# Fitting a minibinder to an Hpt domain

A tryptophan, the bulkiest of the amino acids, sits on a helix of an Hpt domain-containing protein from Maritalea. Around it lies our binding site, a mostly helical surface of hydrophobic, polar and charged side chains.

Target: MSDKKENKVAPRLQGEHAVEFYTPRNRLAEVIRPNSGHTLKEMEFAAEQRIRKLGEDYPELVKKAVADMKADLASDAPFKERLDDIFMRAHDLKGQAATFGYKLVGDVGKSLCAAIRAVPDLLEKEQDILQLHINAISWALQHEHDDKVATQKSELINSLHESIKKGL

Starting minibinder: MSEEEIKNMTEEELRKLLIKKMDELIKNDSSNAPLVKSLKKFVEKRIGKFSIKELKPLIAFVSSLKES

In silico complex, binder last:
């Protein structure tokens, strides 16, 4: 067989990237040809757009994290695993919040992280506290820039903290 | 309801008012309903322990959520 010779002698397994995804002639031609830049330029544009939107699309990240936390809470996994996942999502939201101008979202996320650290056994017994925090994140996202409720934003956060303390 | 009426209410009257306002929002305000439902669950378990100090801010918060 004249043409099948060595495709298999040059292992590409693996450490690399080269082999199993491109026949050399097609992939090189696509990369080089301006007219066929559809795939590569579209991927580069999508990646660049995604990078730029990470900072401007924080509200979408919050909405997704809230949905994921609700799913975590509803799952059949052991409670400790569900709580760890919820913590991770809340921690990530909190860490990004101030950078993107979402102080209230960050404050609710901080309250949720603090509760998970301080009183995990209470949260297992009273999972309504988790549901309240998760829904408060959604509310905070909706109202972050609503000046008409500024006092009520602080009162919500304070009420969450005081009520957890009294439950202890 | 006016601030003067709230100022003169007993704790039990404030508890009933808070629940009533939350129920009205849950029925009539779909955008706030998820938060208010979870707040109602939290409050109902603990409402007998709440004094005026906790009840007034919660009523103020819930009242501010009404439409417009």

The 68-residue binder meets the site with its third and fourth helices. Each variant makes one substitution in the best binder so far, called the reference. All structures and binding effects here come from computation, not experiment.

## Leucine 39 to lysine

Problem: Leu39, on binder helix 3, packs against the target's Leu132. Is lysine predicted to help or hurt?

Solution: It hurts badly, and no reliable pose emerges. A charged group is probably a poor partner for this hydrophobic spot.

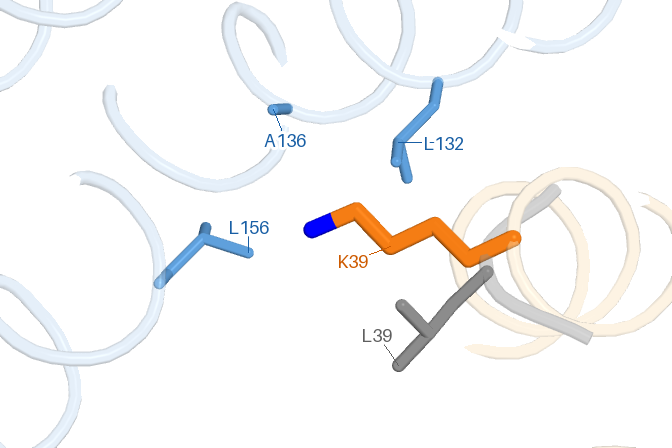
Leucine 39 (gray) to lysine (orange), overlaid on the reference pose, with target Leu132, Ala136 and Leu156 in blue. Throughout, dashed lines are the polar contacts of just the one model drawn; the description keeps to bonds found in a majority of the models.

## Phenylalanine 42 to tryptophan

Problem: Phe42, on helix 3, rests against the target's Ile129, Leu132 and Ser163. Does tryptophan weaken or strengthen predicted binding?

Solution: It weakens it, leaving the binder's placement uncertain. The larger ring may not fit the available space.

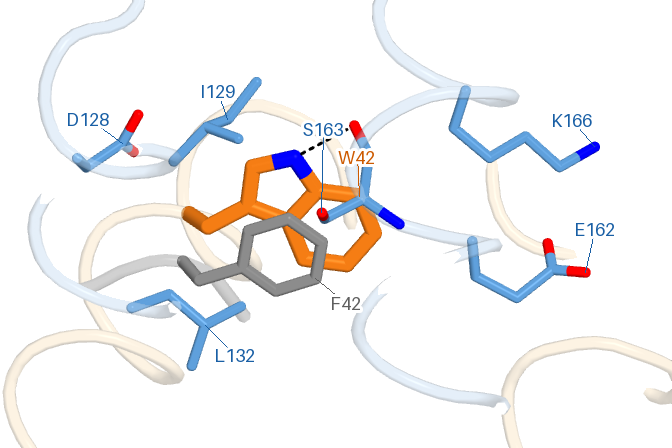
Phenylalanine 42 to tryptophan, with target Asp128, Ile129, Leu132, Glu162, Ser163 and Lys166.

## Arginine 46 to lysine

Problem: Arg46, on helix 3, forms salt bridges with the target's Glu126 and Asp128. The lysine variant and the reference are predicted to bind about equally: true or false?

Solution: False; the variant does worse and has no dependable pose. Lysine keeps the charge, but arginine's broad guanidinium group may be better at spanning neighboring carboxylates.

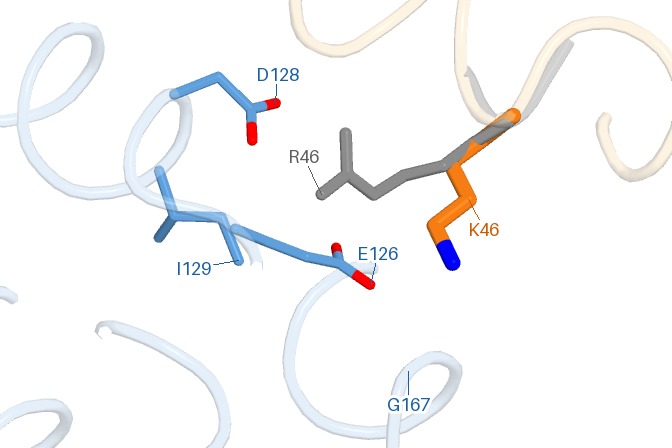
Arginine 46 to lysine, overlaid on the reference pose, with target Glu126, Asp128, Ile129 and Gly167.

## Proline 34 to glutamate

Problem: Pro34, on helix 3, only grazes the target's Asn135. Does glutamate favor or disfavor modelled binding?

Solution: It favors it strongly. Glu34 packs against Asn135 and forms a salt bridge with the target's Lys70. That added charge pair is a likely reason, though nearby packing also adjusts. This variant becomes the reference.

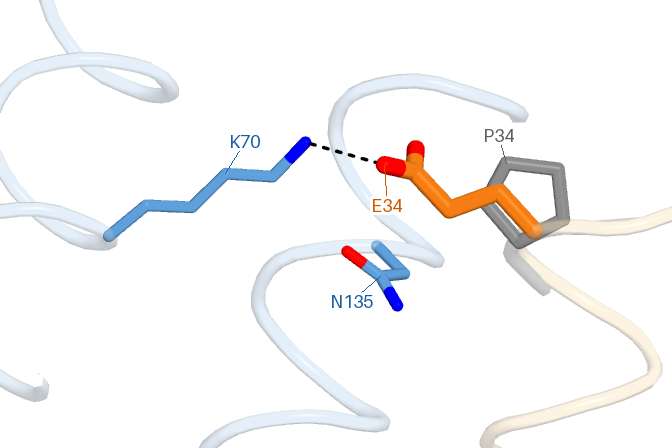
Proline 34 to glutamate, with target Lys70 and Asn135.

## Proline 57 to arginine

Problem: Pro57, on helix 4, lies against the target's Glu155. Should the arginine variant count as a predicted gain of binding?

Solution: Yes, it gains. Arg57 forms a salt bridge with Glu155 and extends its packing to the target's Asn158. Complementary charge probably helps, but the pose shifts too, bringing binder Leu35 onto target Leu156. The reference now carries Glu34 and Arg57.

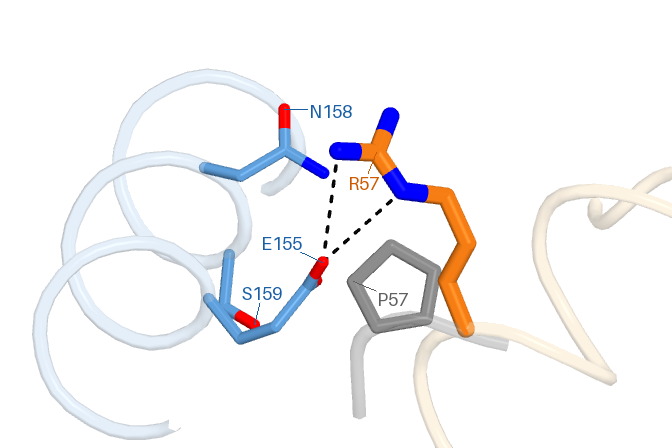
Proline 57 to arginine, with target Glu155, Asn158 and Ser159.

## Lysine 41 to tyrosine

Problem: Lys41, on helix 3, leans on the target's Asp128. Could tyrosine cost the binder some of its predicted grip?

Solution: No, the grip stays much as before. Tyr41 also leans on Asp128, suggesting that this contact needs no positive charge. The reference keeps lysine.

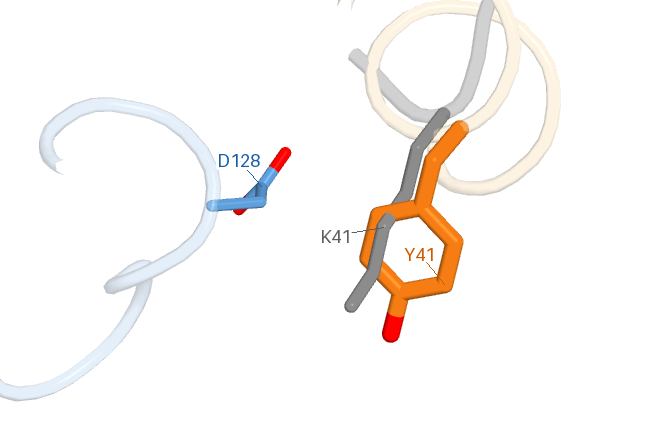
Lysine 41 to tyrosine, with target Asp128.

## Serine 38 to glutamine

Problem: Ser38, on helix 3, packs against the target's Leu132 and hydrogen bonds to its Asn135. Is glutamine expected to help or hurt?

Solution: It hurts a great deal. Gln38 keeps the hydrogen bond, but leaves Leu132 to pack against Gln131 and Asn135. The longer side chain probably cannot sit where serine does.

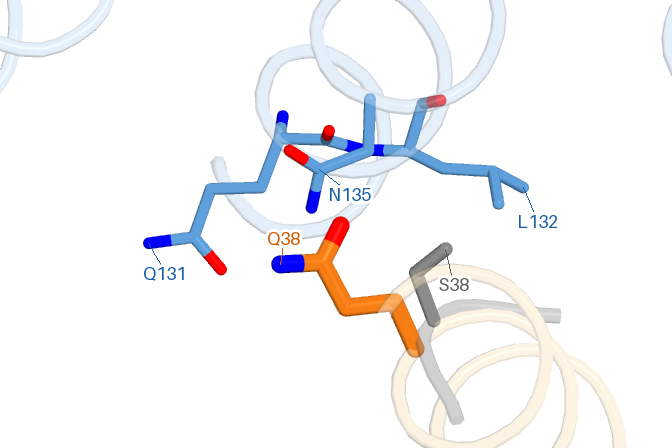
Serine 38 to glutamine, with target Gln131, Leu132 and Asn135.

## Phenylalanine 50 to isoleucine

Problem: Phe50, in the loop between helices 3 and 4, touches the target's Lys166. Does isoleucine weaken or strengthen computed binding?

Solution: Neither; it holds steady. Ile50 makes no lasting target contact, so the ring's packing seems dispensable. The reference is unchanged.

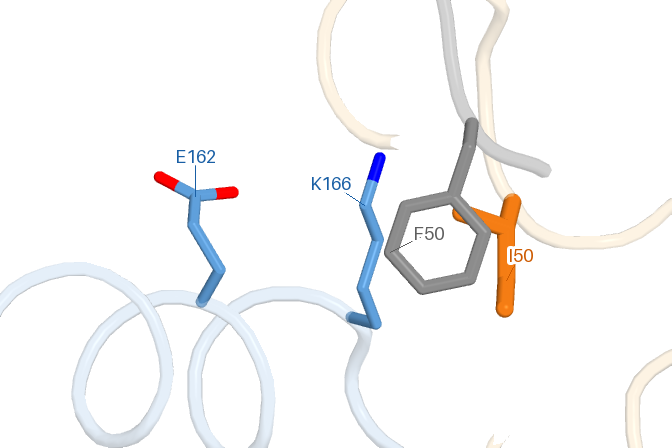
Phenylalanine 50 to isoleucine, with target Glu162 and Lys166.

## Lysine 45 to glutamate

Problem: In the reference, Lys45 on helix 3 forms a salt bridge with the target's Glu126. The glutamate variant is predicted to bind about equally well: true or false?

Solution: False; it does worse. Glu45 puts negative charge beside the target's Glu126 and Asp128, presumably turning attraction into repulsion.

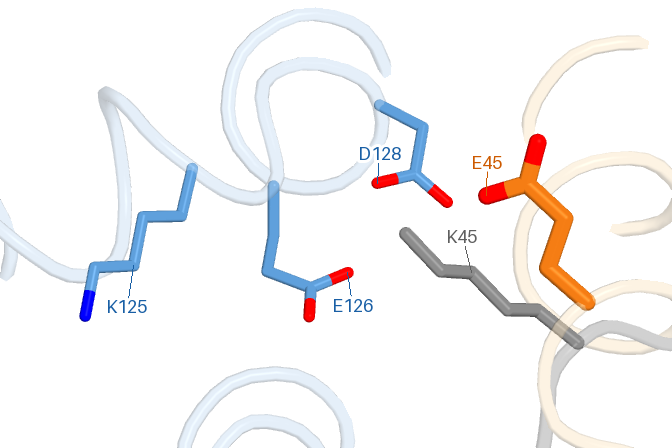
Lysine 45 to glutamate, with target Lys125, Glu126 and Asp128.

## Glutamate 54 to asparagine

Problem: Glu54, on helix 4, pairs with the target's Lys166 but also lies near its negatively charged Glu162. Does asparagine favor or disfavor predicted binding?

Solution: Neither, it seems. Asn54 hydrogen bonds to the target's Ser159 and Ser163. Those bonds and the relief from repulsion may offset the lost salt bridge. Glu54 stays.

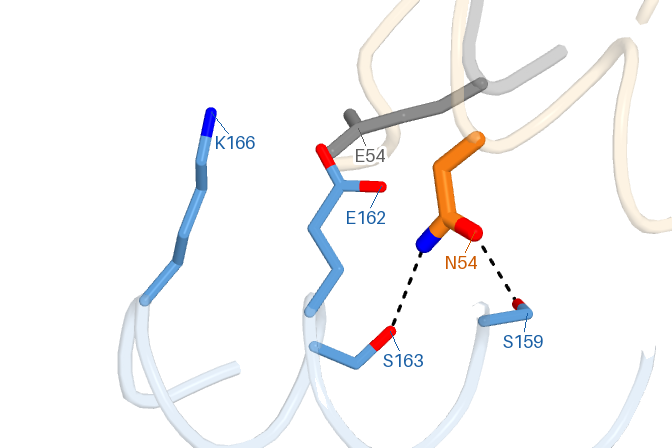
Glutamate 54 to asparagine, with target Ser159, Glu162, Ser163 and Lys166.

## Serine 38 to glycine

Problem: Ser38 still contacts the target's Leu132 and Asn135. Should the glycine variant be considered a predicted gain of binding?

Solution: No, it loses heavily. Gly38 scarcely reaches either residue, and glycine also tends to destabilize helices. Taken with the glutamine variant, this suggests a snug spot where both packing and hydrogen bonding matter.

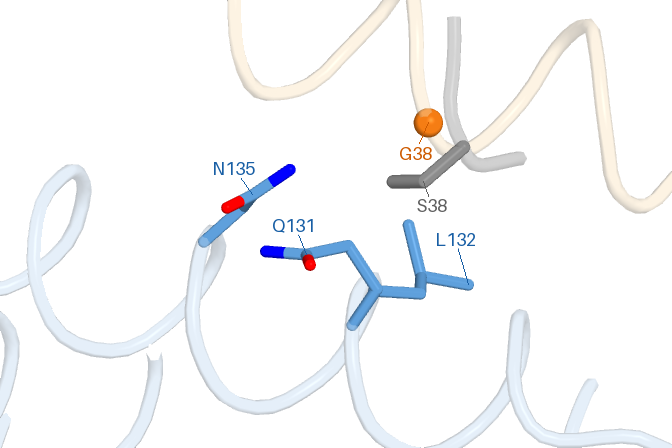
Serine 38 to glycine, with target Gln131, Leu132 and Asn135.

## Lysine 21 to threonine

Problem: Lys21, on helix 2, has no persistent contact with the target. Could threonine loosen the modelled grip?

Solution: No, the grip tightens. Thr21 makes no steady contact either. Elsewhere, binder Arg57 gains a hydrogen bond to target Asn158, while binder Phe42 loses touch with target Leu132. These contacts offer no clear explanation. Thr21 joins Glu34 and Arg57 in the reference.

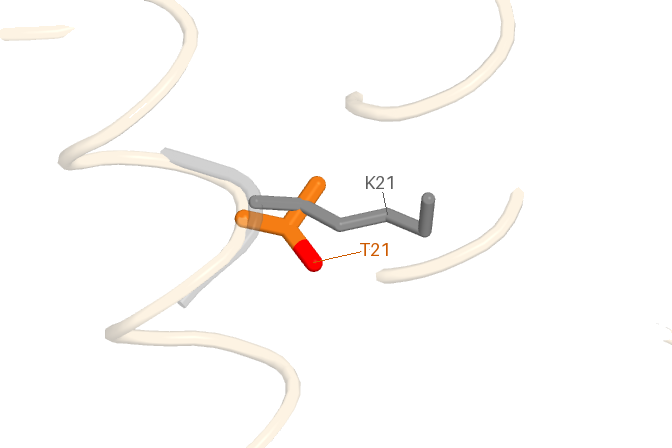
Lysine 21 to threonine, with no target residue close enough to draw.

## Asparagine 32 to serine

Problem: Asn32, on helix 3, hydrogen bonds to the target's tryptophan, Trp139. Is serine predicted to help or hurt?

Solution: Neither. Ser32 also hydrogen bonds to Trp139, so either small polar residue appears to serve. The reference keeps asparagine.

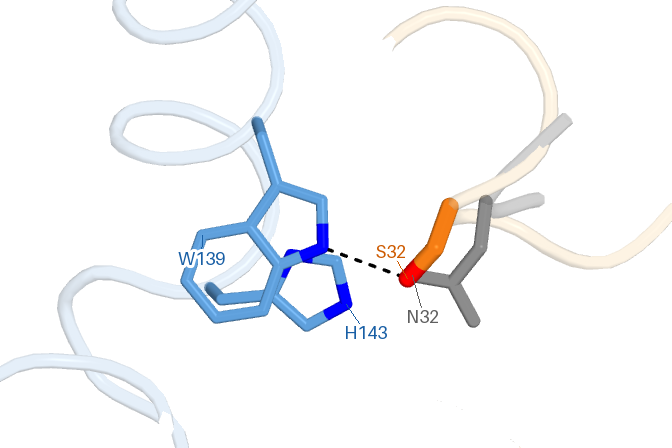
Asparagine 32 to serine, with target Trp139 and His143.

## Phenylalanine 50 to tyrosine

Problem: The loop residue Phe50 still rests on the target's Lys166. Does tyrosine weaken or strengthen expected binding?

Solution: Neither; it is about level. Tyr50 preserves the packing that isoleucine loses, yet the two fare alike, pointing to a tolerant position. Phe50 remains.

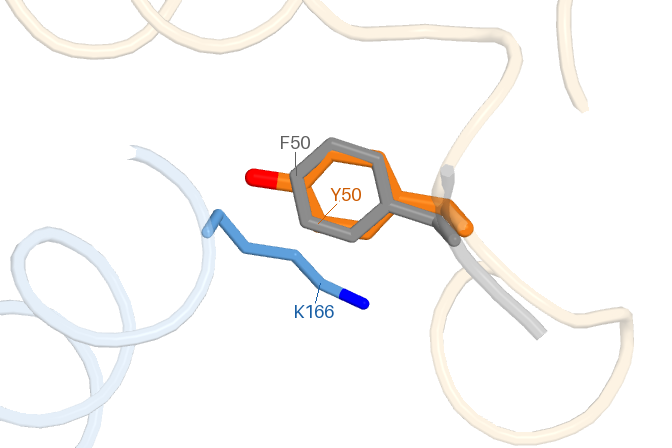
Phenylalanine 50 to tyrosine, with target Lys166.

## Lysine 41 to isoleucine

Problem: Lys41 still sits against the target's Asp128. The isoleucine variant and the reference are predicted to bind about equally: true or false?

Solution: True. Ile41 packs on Asp128 just as lysine and tyrosine do, so the contact seems indifferent to the choice among them. Lys41 stays.

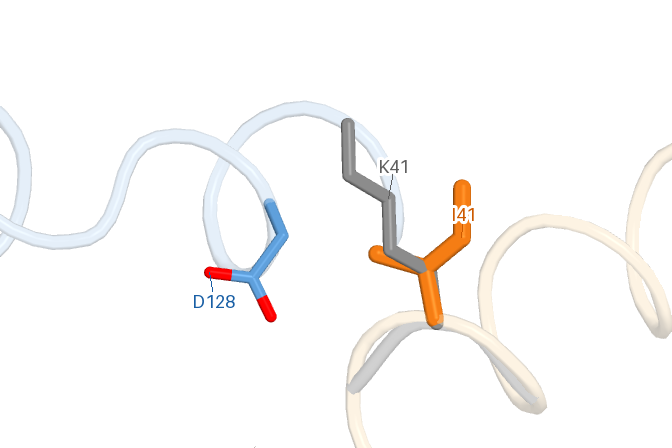
Lysine 41 to isoleucine, with target Asp128.

## Arginine 57 to glutamate

Problem: Arg57 packs along the target's Glu155 and Asn158, with a salt bridge to the first and a hydrogen bond to the second. Does glutamate favor or disfavor computed binding?

Solution: It disfavors it sharply. Glu57 has no stable target contact, probably because Glu155 repels it. This fits arginine's advantage over proline here.

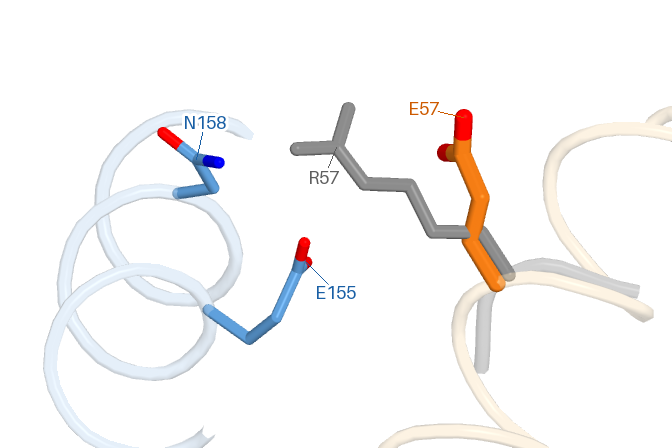
Arginine 57 to glutamate, with target Glu155 and Asn158.

## The resulting design

The best design carries proline 34 to glutamate, proline 57 to arginine and lysine 21 to threonine. It is predicted to bind far better than the starting binder, with a confidently modelled interface.

Final minibinder: MSEEEIKNMTEEELRKLLIKTMDELIKNDSSNAELVKSLKKFVEKRIGKFSIKELKRLIAFVSSLKES

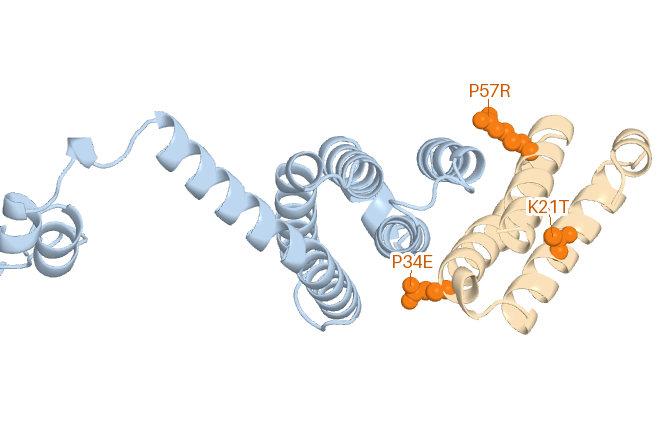
The final complex, with the target pale blue, the binder pale orange and the substituted side chains as orange spheres.

## What this target wants

The predictions favor a closely fitted center on binder helix 3: leucine at 39 and serine at 38 against the target's Leu132, with phenylalanine at 42 beside its Ile129. Binder Leu35, Phe61 and Leu65 cover the region around target Trp139 and Leu156, though no variant tests them.

Around that center, the predictions favor matched charges. Binder Glu34 meets target Lys70, binder Arg57 meets target Glu155, and binder Lys45 and Arg46 face the acidic patch at target Glu126 and Asp128. Binder positions 32, 41, 50 and 54 tolerate the alternatives tried, while threonine at 21 is preferred for unclear reasons.

On the binder, the models advise against lysine at 39, extra bulk at 42, lengthening or removing the side chain at 38, lysine in place of Arg46, and negative charge at 45 or 57.